The starting design was a 126-residue nanobody that sat against the addiction module toxin RelE, from the Bacteroidota/Chlorobiota group, with its CDR2 loop on a target strand and its CDR3 loop reaching across that strand to the neighbouring helices. Every structure and outcome described here was predicted by a model, and none was measured in an experiment.

Target sequence: MAKRVIWSHQAHINRKEILQYWNERNKSNQYSRKLNELIKNAVIQISIFPKIGIPTDFEDVRCKTLKDYRIFYKEESDTISILSIWDCRKNPDEIKKIL

Starting nanobody: QVQLQESGGGLVMTGGSLRLSCAVSGRTFDDLVVAWFRQAPGKEREFVSGMYPVGSPTYSADSVKDRFTISRDKTKNTVYLQMNSLKPEDTAVYYCAASVNPAIIDIYDPDDYDYWGQGTQVTVSS

Folding the sequences together gives this model.
């Protein structure tokens, strides 16, 4: 059974900023629409298979890779919390600030 | 089909309080994600506060989390937004929204909500 997904405000902001970046870069929303579907599908996979991501240094936090992004999430008894979405092309030292 | 009707808006002085109501009809709201959004002139709709179906916590935007409280009354099939310590920045049209697909909803995202009320104006004067 799929667990209920709870988006953190940080992860919501991350997703919107990522989509906006591609809209601005491409002057079109064609790619950002496709990327949003891929993100939503990855979240569905996490909800069905919570152990699909790799463990991180943070307790109970796992990470699933999607293209150039990493989705950080935490499994709880009845829910999956989506904590952040990180652009792997950014400075890796900044990942710790959003976890 | 779900129908939402907001009420309780009006003019209030800075520091005052209002309680908004959202009457839900057409379906039991036990299965719904329900949220309040607001839109000031010239701005996009922004999340105010939302609640998942029974057994889950409520969520509020940082700008209102200490002042606004979302709640529901199952017997009246109604969702409330209690707004305290109101500021001029809270002036907006407030909308009630609902989603019938709670499994993967991004509660902050207005695009994830299927049903919307018509809105109720809240005006906070100095």

Residues are numbered sequentially along each chain, with no antibody numbering scheme, and all mutations are in the binder. In CDR2, Tyr52 lay against the target's Arg4 and Ile6, Ser56 hydrogen-bonded to that arginine, and Tyr59 rested on that isoleucine. In CDR3, Ala103 paired backbone to backbone with target Val5, Ile104 touched target Ile44, and Tyr108 covered target Ser8, His9 and His12. The binder's Asp106, Asp109, Asp111 and Asp112 faced a positive patch formed by the target's Arg15, Lys16 and Lys40. This design was the first baseline, the best so far, on which mutants were built and against which they were judged.

The first mutant was A103E/I105F. Ala103 made the backbone hydrogen bond to target Val5, while Ile105 only grazed target Val5 and Trp7. The predicted binding outlook was strongly negative. The mutant could not be placed on the target with confidence, so there were no new contacts to read. Larger side chains may have crowded a stretch where the two backbones needed to come close, though either mutation could have been responsible.

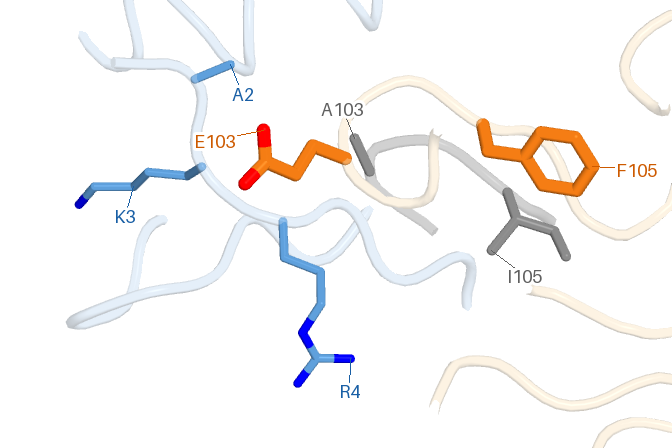
A103E/I105F near target Ala2, Lys3 and Arg4, with old side chains in gray, new ones in orange and target residues in blue. Dashes in these pictures mark polar contacts in a single prediction; the discussion ignores those that don't recur across predictions.

D106Q changed a CDR3 aspartate that nestled against target Trp7 and His12, hydrogen-bonded to that histidine and formed a salt bridge with target Arg15. As modelled, it appeared to impair binding severely, and no reliable pose emerged. Glutamine can still form hydrogen bonds, but it is longer and uncharged, which suggests that polarity alone was not enough here.

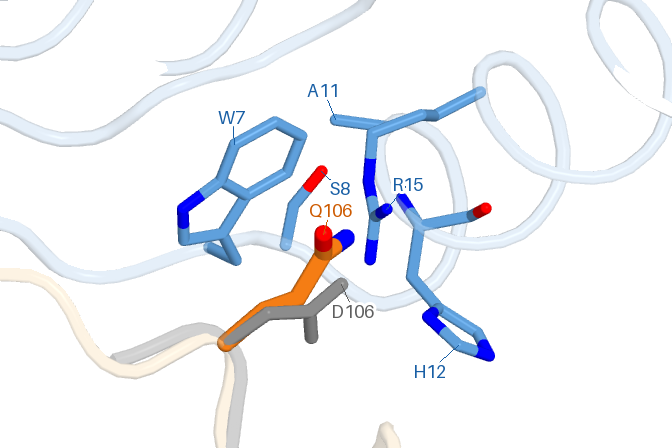
D106Q overlaid on the baseline pose, beside target Trp7, His12 and Arg15.

I105V/D106I altered the same aspartate along with its neighbour, which brushed target Val5 and Trp7. With these mutations, the target was expected to find the nanobody a far looser partner. Its position became uncertain. Isoleucine can replace neither the salt bridge nor the side-chain hydrogen bond, a plausible cause, although this pair did not separate the two changes.

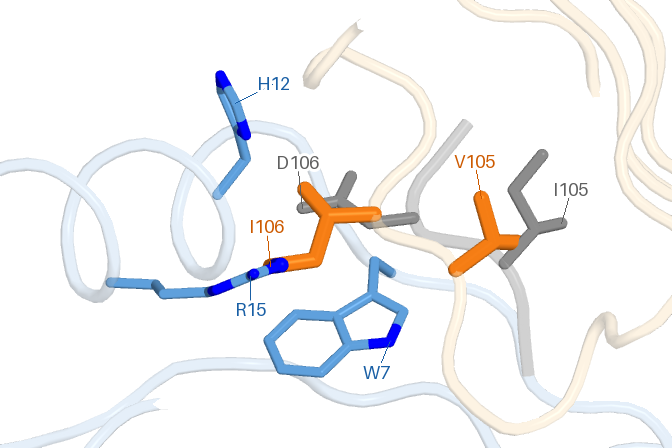
I105V/D106I with target Trp7, His12 and Arg15.

P53W replaced a CDR2 proline that had only marginal contact with target Arg4. What it did, in the prediction, was boost binding. Trp53 lay against target Arg4 and Ile6, and its broad ring probably covered surface that proline could not reach; tryptophan suits both an arginine's flat charged group and an aliphatic side chain. Nearby, the binder's Tyr52 gained a hydrogen bond to the backbone of target Trp7, while its packing on target Arg4 and the hydrogen bond from Ser56 were lost. P53W was carried forward as the baseline.

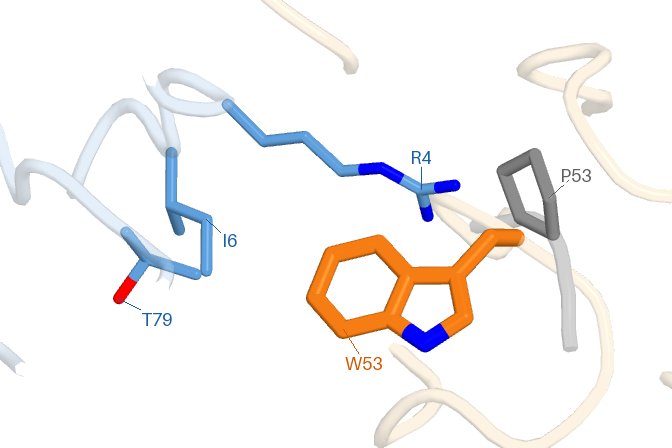
P53W with target Arg4, Ile6 and Thr79.

Next came D106I alone, at the aspartate that met target Trp7, His12 and Arg15. With it, the nanobody ranked far below the baseline as a predicted binder, and it had no dependable pose. This time the mutation was isolated, so it was sufficient to do the damage. A branched hydrocarbon presumably could not satisfy the histidine and arginine as the carboxylate had.

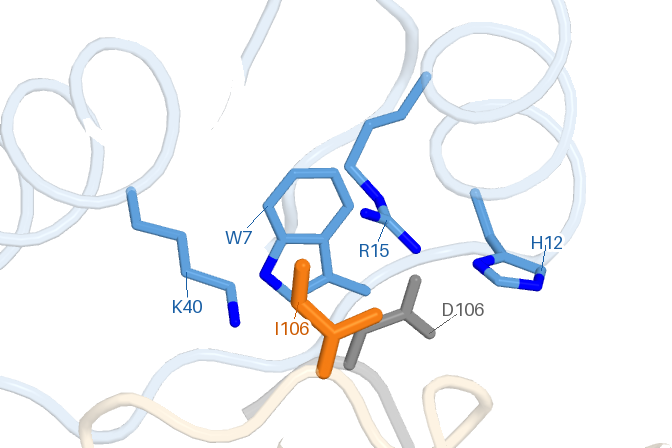
D106I with target Trp7, His12, Arg15 and Lys40.

Y52D/I104M involved both loops. Tyr52 rested on target Ile6 and bonded to the backbone of target Trp7. Ile104 leaned on target Lys40 and Ile44, and its backbone also bonded to that tryptophan. The computed outlook for binding was very poor, with no trustworthy placement. Aspartate lacks tyrosine's ring and reach, and methionine is more flexible than isoleucine, so either could have loosened the fit.

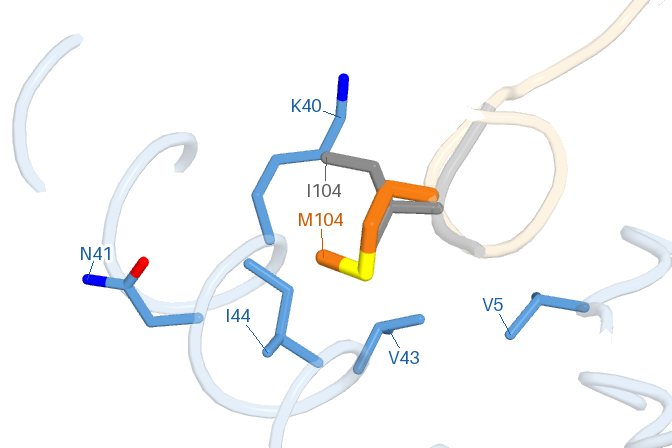
I104M overlaid on the baseline pose, near target Val5, Lys40 and Ile44.

D106Y/D109W put aromatic rings in place of two CDR3 aspartates. Both had formed salt bridges with target Arg15, and Asp109 also paired with target Lys16. In the model, this appeared to weaken binding greatly. The nanobody shifted, bringing Tyr106 against target Arg15, Lys16 and Leu19, and Trp109 against target Leu19, Ser32, Arg33 and Asn36. The binder's Ala103 and Ile104 picked up contacts too, but Tyr52 lost its hold on the strand and Trp53 left target Arg4. The new packing apparently did not repay the loss of charge pairing and CDR2 contacts.

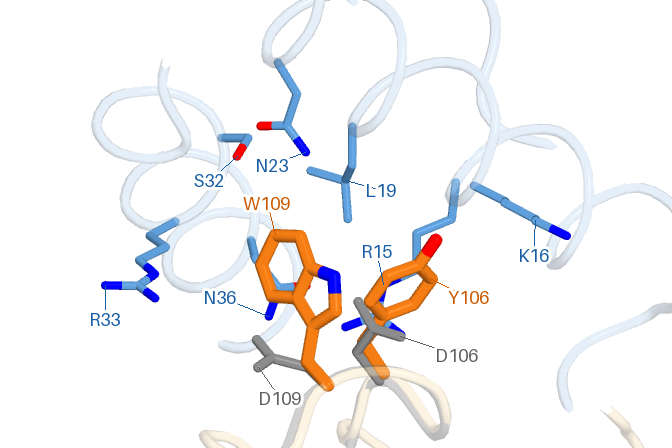
D106Y/D109W with the baseline overlaid on the mutant's pose, near target Arg15, Lys16, Leu19, Ser32, Arg33 and Asn36.

Y52L/Y108N exchanged two tyrosines: Tyr52, at target Ile6 and Trp7, and Tyr108, which lay over target His9 and His12. The target was predicted to find this mutant a much looser partner, and no convincing complex formed. Leucine has no hydroxyl to bond with the strand, and asparagine offers the histidines little surface. Either loss, or both, may have mattered.

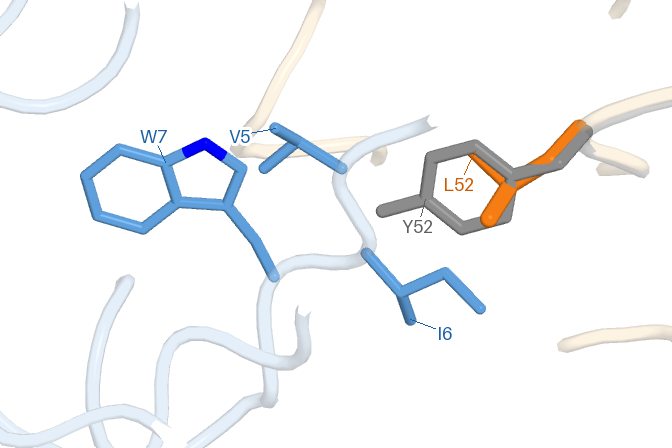
Y52L overlaid on the baseline pose, beside target Val5, Ile6 and Trp7.

A103G/Y108R changed the alanine paired with target Val5 and, again, the tyrosine over the target's histidines. Basically, it cut predicted binding sharply. The pose was left unresolved. Glycine can make the same backbone bond but may have made the loop too flexible, while arginine brought positive charge toward an already positive surface. Their effects could not be told apart.

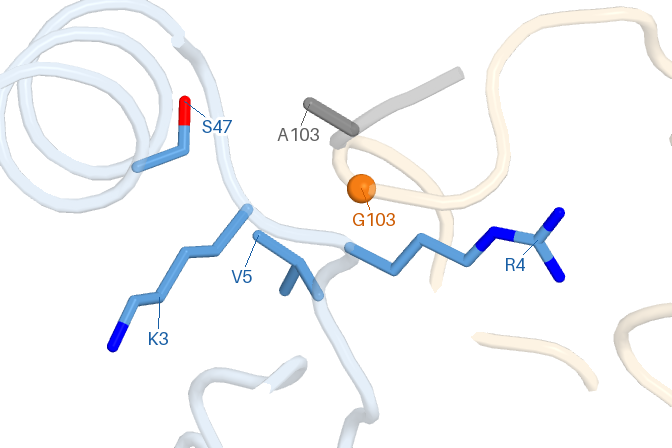
A103G overlaid on the baseline pose, near target Lys3, Arg4, Val5 and Ser47.

T58P/I104V combined a change at CDR2's Thr58, which had no lasting contact with the target, with one at Ile104, which lay on target Lys40 and Ile44. This mutant ranked above the baseline in predicted binding. Val104 kept the contact with target Ile44 and made a backbone hydrogen bond to target Lys40. Pro58 stayed off the target, but its neighbour Tyr59 regained its starting contact with target Ile6. Proline may have steadied CDR2, or the smaller valine may have let CDR3 settle better; neither was tested alone. Both joined P53W in the baseline.

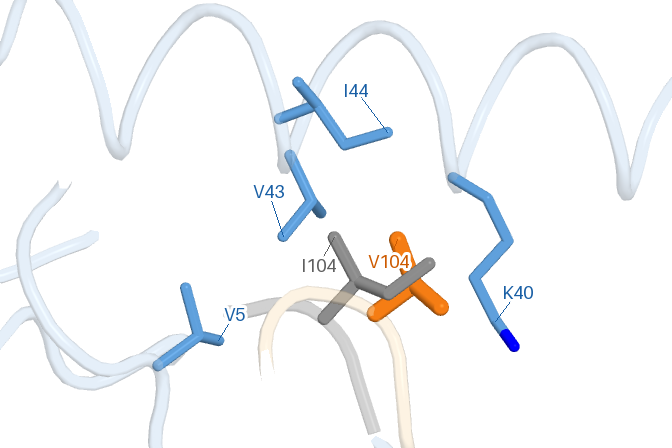
I104V with target Val5, Lys40, Val43 and Ile44.

D106R/D112L replaced the aspartates paired with target Arg15 and Lys40, respectively. The modelled binding outlook was heavily unfavourable. The nanobody took a different pose, in which Arg106 formed a salt bridge and hydrogen bonds with target Asp57 and touched target Phe58, while Leu112 also met that aspartate. Reversing one charge and removing another probably spoiled the match with the positive patch. Plausible contacts elsewhere did not make a better design.

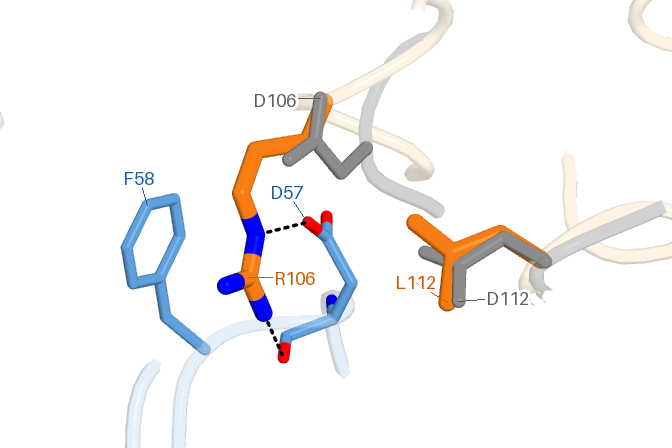
D106R/D112L with the baseline overlaid on the mutant's pose, beside target Asp57 and Phe58.

Y108M changed only the tyrosine covering target Ser8, His9 and His12. When modelled, it appeared to harm binding badly, leaving no clear pose. Methionine is sizeable and hydrophobic, so the result suggests that this site needed something more specific, probably a flat ring against the histidines. That would also fit the earlier mutants with asparagine or arginine here.

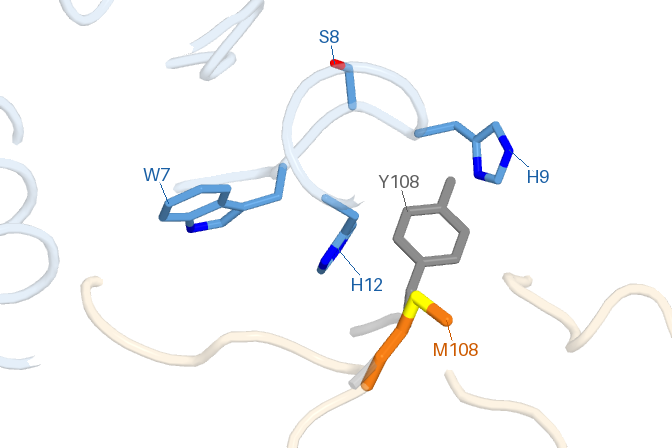
Y108M with target Trp7, Ser8, His9 and His12.

V33A/V54I lay at the margin of the interface: Val33 in CDR1 just brushed target Arg4, and Val54 in CDR2 made no consistent contact. The target was expected to find this nanobody a looser partner. Neither new side chain engaged the target steadily, so the contacts did not explain the decline.

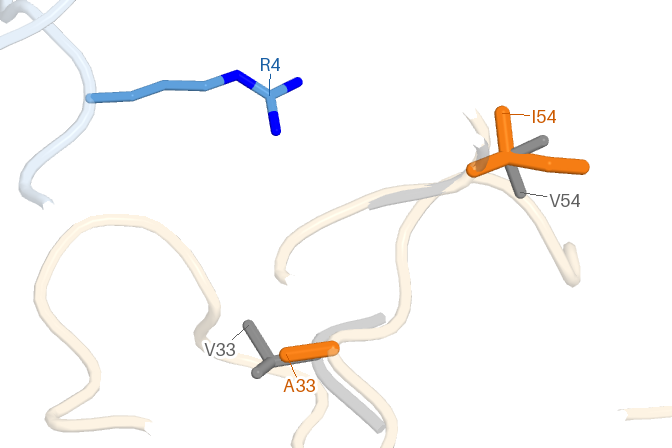
V33A/V54I with target Arg4.

V34M/P102R changed CDR1's Val34, which had no regular target contact, and CDR3's Pro102, which rested on target Arg4. In essence, it left predicted binding about where it was. Met34 remained out of contact, and Arg102 sat close to the like charge of target Arg4. A long, flexible side chain may have eased the repulsion, or the other mutation may have offset it. The baseline was kept.

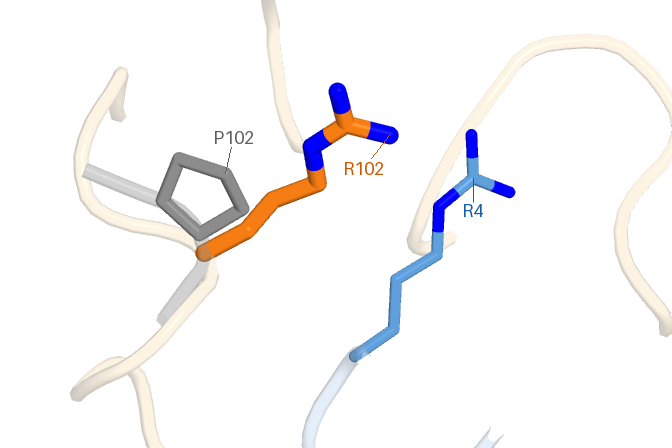
P102R beside target Arg4.

V33A/S56G shortened the valine that skimmed target Arg4 and removed the side chain of Ser56, which by then had no stable target contact. The mutant fell far below the baseline in computed binding. Neither new residue held on to the target, but over in CDR3, Asp111 lost its salt bridge with target Lys16. An indirect change in loop shape was one possibility. Both mutants containing V33A had declined, which cast suspicion on it without isolating it.

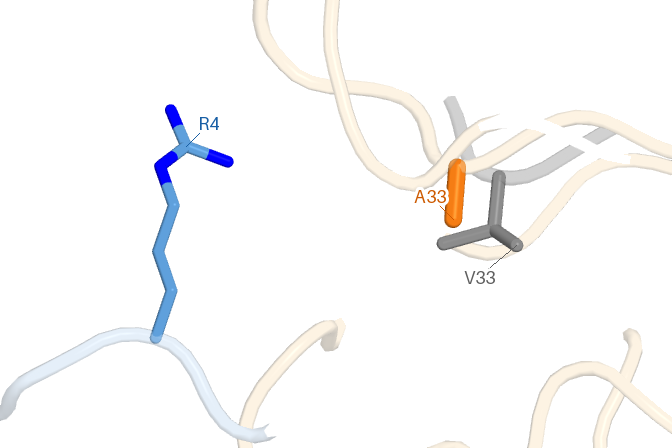
V33A with target Arg4.

V33I/D106L enlarged that same valine and replaced the aspartate at target Trp7, His12 and Arg15. The predicted outlook for binding was much worse, and the nanobody could not be positioned reliably. Loss of the carboxylate was the likelier cause, given the other substitutions at position 106, though V33I may have contributed.

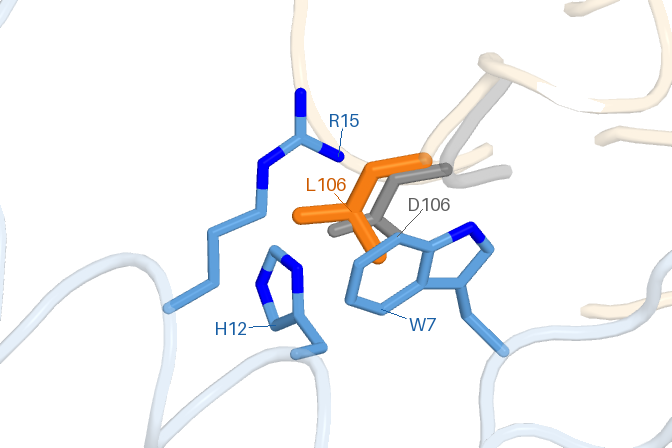
D106L with target Trp7, His12 and Arg15.

The best design overall was P53W/T58P/I104V. Its predicted binding was far better than that of the start, and its interface was modelled with moderate confidence.

Final nanobody: QVQLQESGGGLVMTGGSLRLSCAVSGRTFDDLVVAWFRQAPGKEREFVSGMYWVGSPPYSADSVKDRFTISRDKTKNTVYLQMNSLKPEDTAVYYCAASVNPAVIDIYDPDDYDYWGQGTQVTVSS

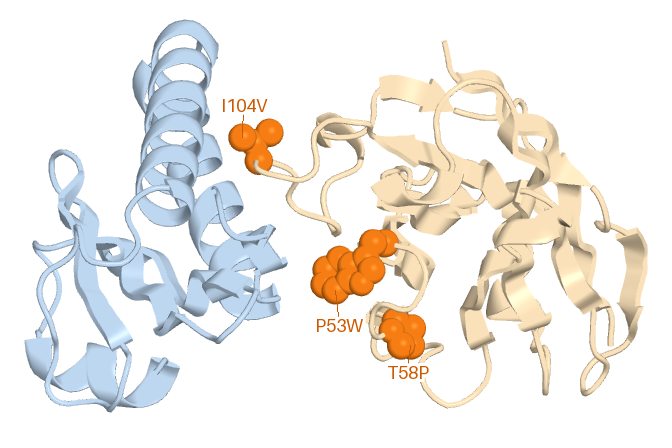
The whole final complex, with the target in pale blue, the binder in pale orange and the side chains of P53W/T58P/I104V as orange spheres.

Taken together, the predictions favoured a binder that brought aromatic rings to the target's strand and negative charge to its helices. In CDR2, that meant Tyr52, Trp53 and Tyr59 around target Arg4 and Ile6, with tryptophan at 53 the one gain traced to a single mutation. In CDR3, the clearest preferences were aspartate at 106, against target Trp7, His12 and Arg15, and tyrosine at 108, over the target's histidines. The binder's Asp109, Asp111 and Asp112 completed the charge pairing with target Arg15, Lys16 and Lys40, although none was tested alone. A compact valine at 104, against target Ile44, was favoured together with proline at 58.

The predictions argued against neutral, hydrophobic or positive replacements for Asp106 and against giving up the ring of Tyr108. Less firmly, since the evidence came from paired mutations, they also discouraged replacing Tyr52 with a non-aromatic residue, disturbing the small Ala103 beside the target's strand, or trimming Val33.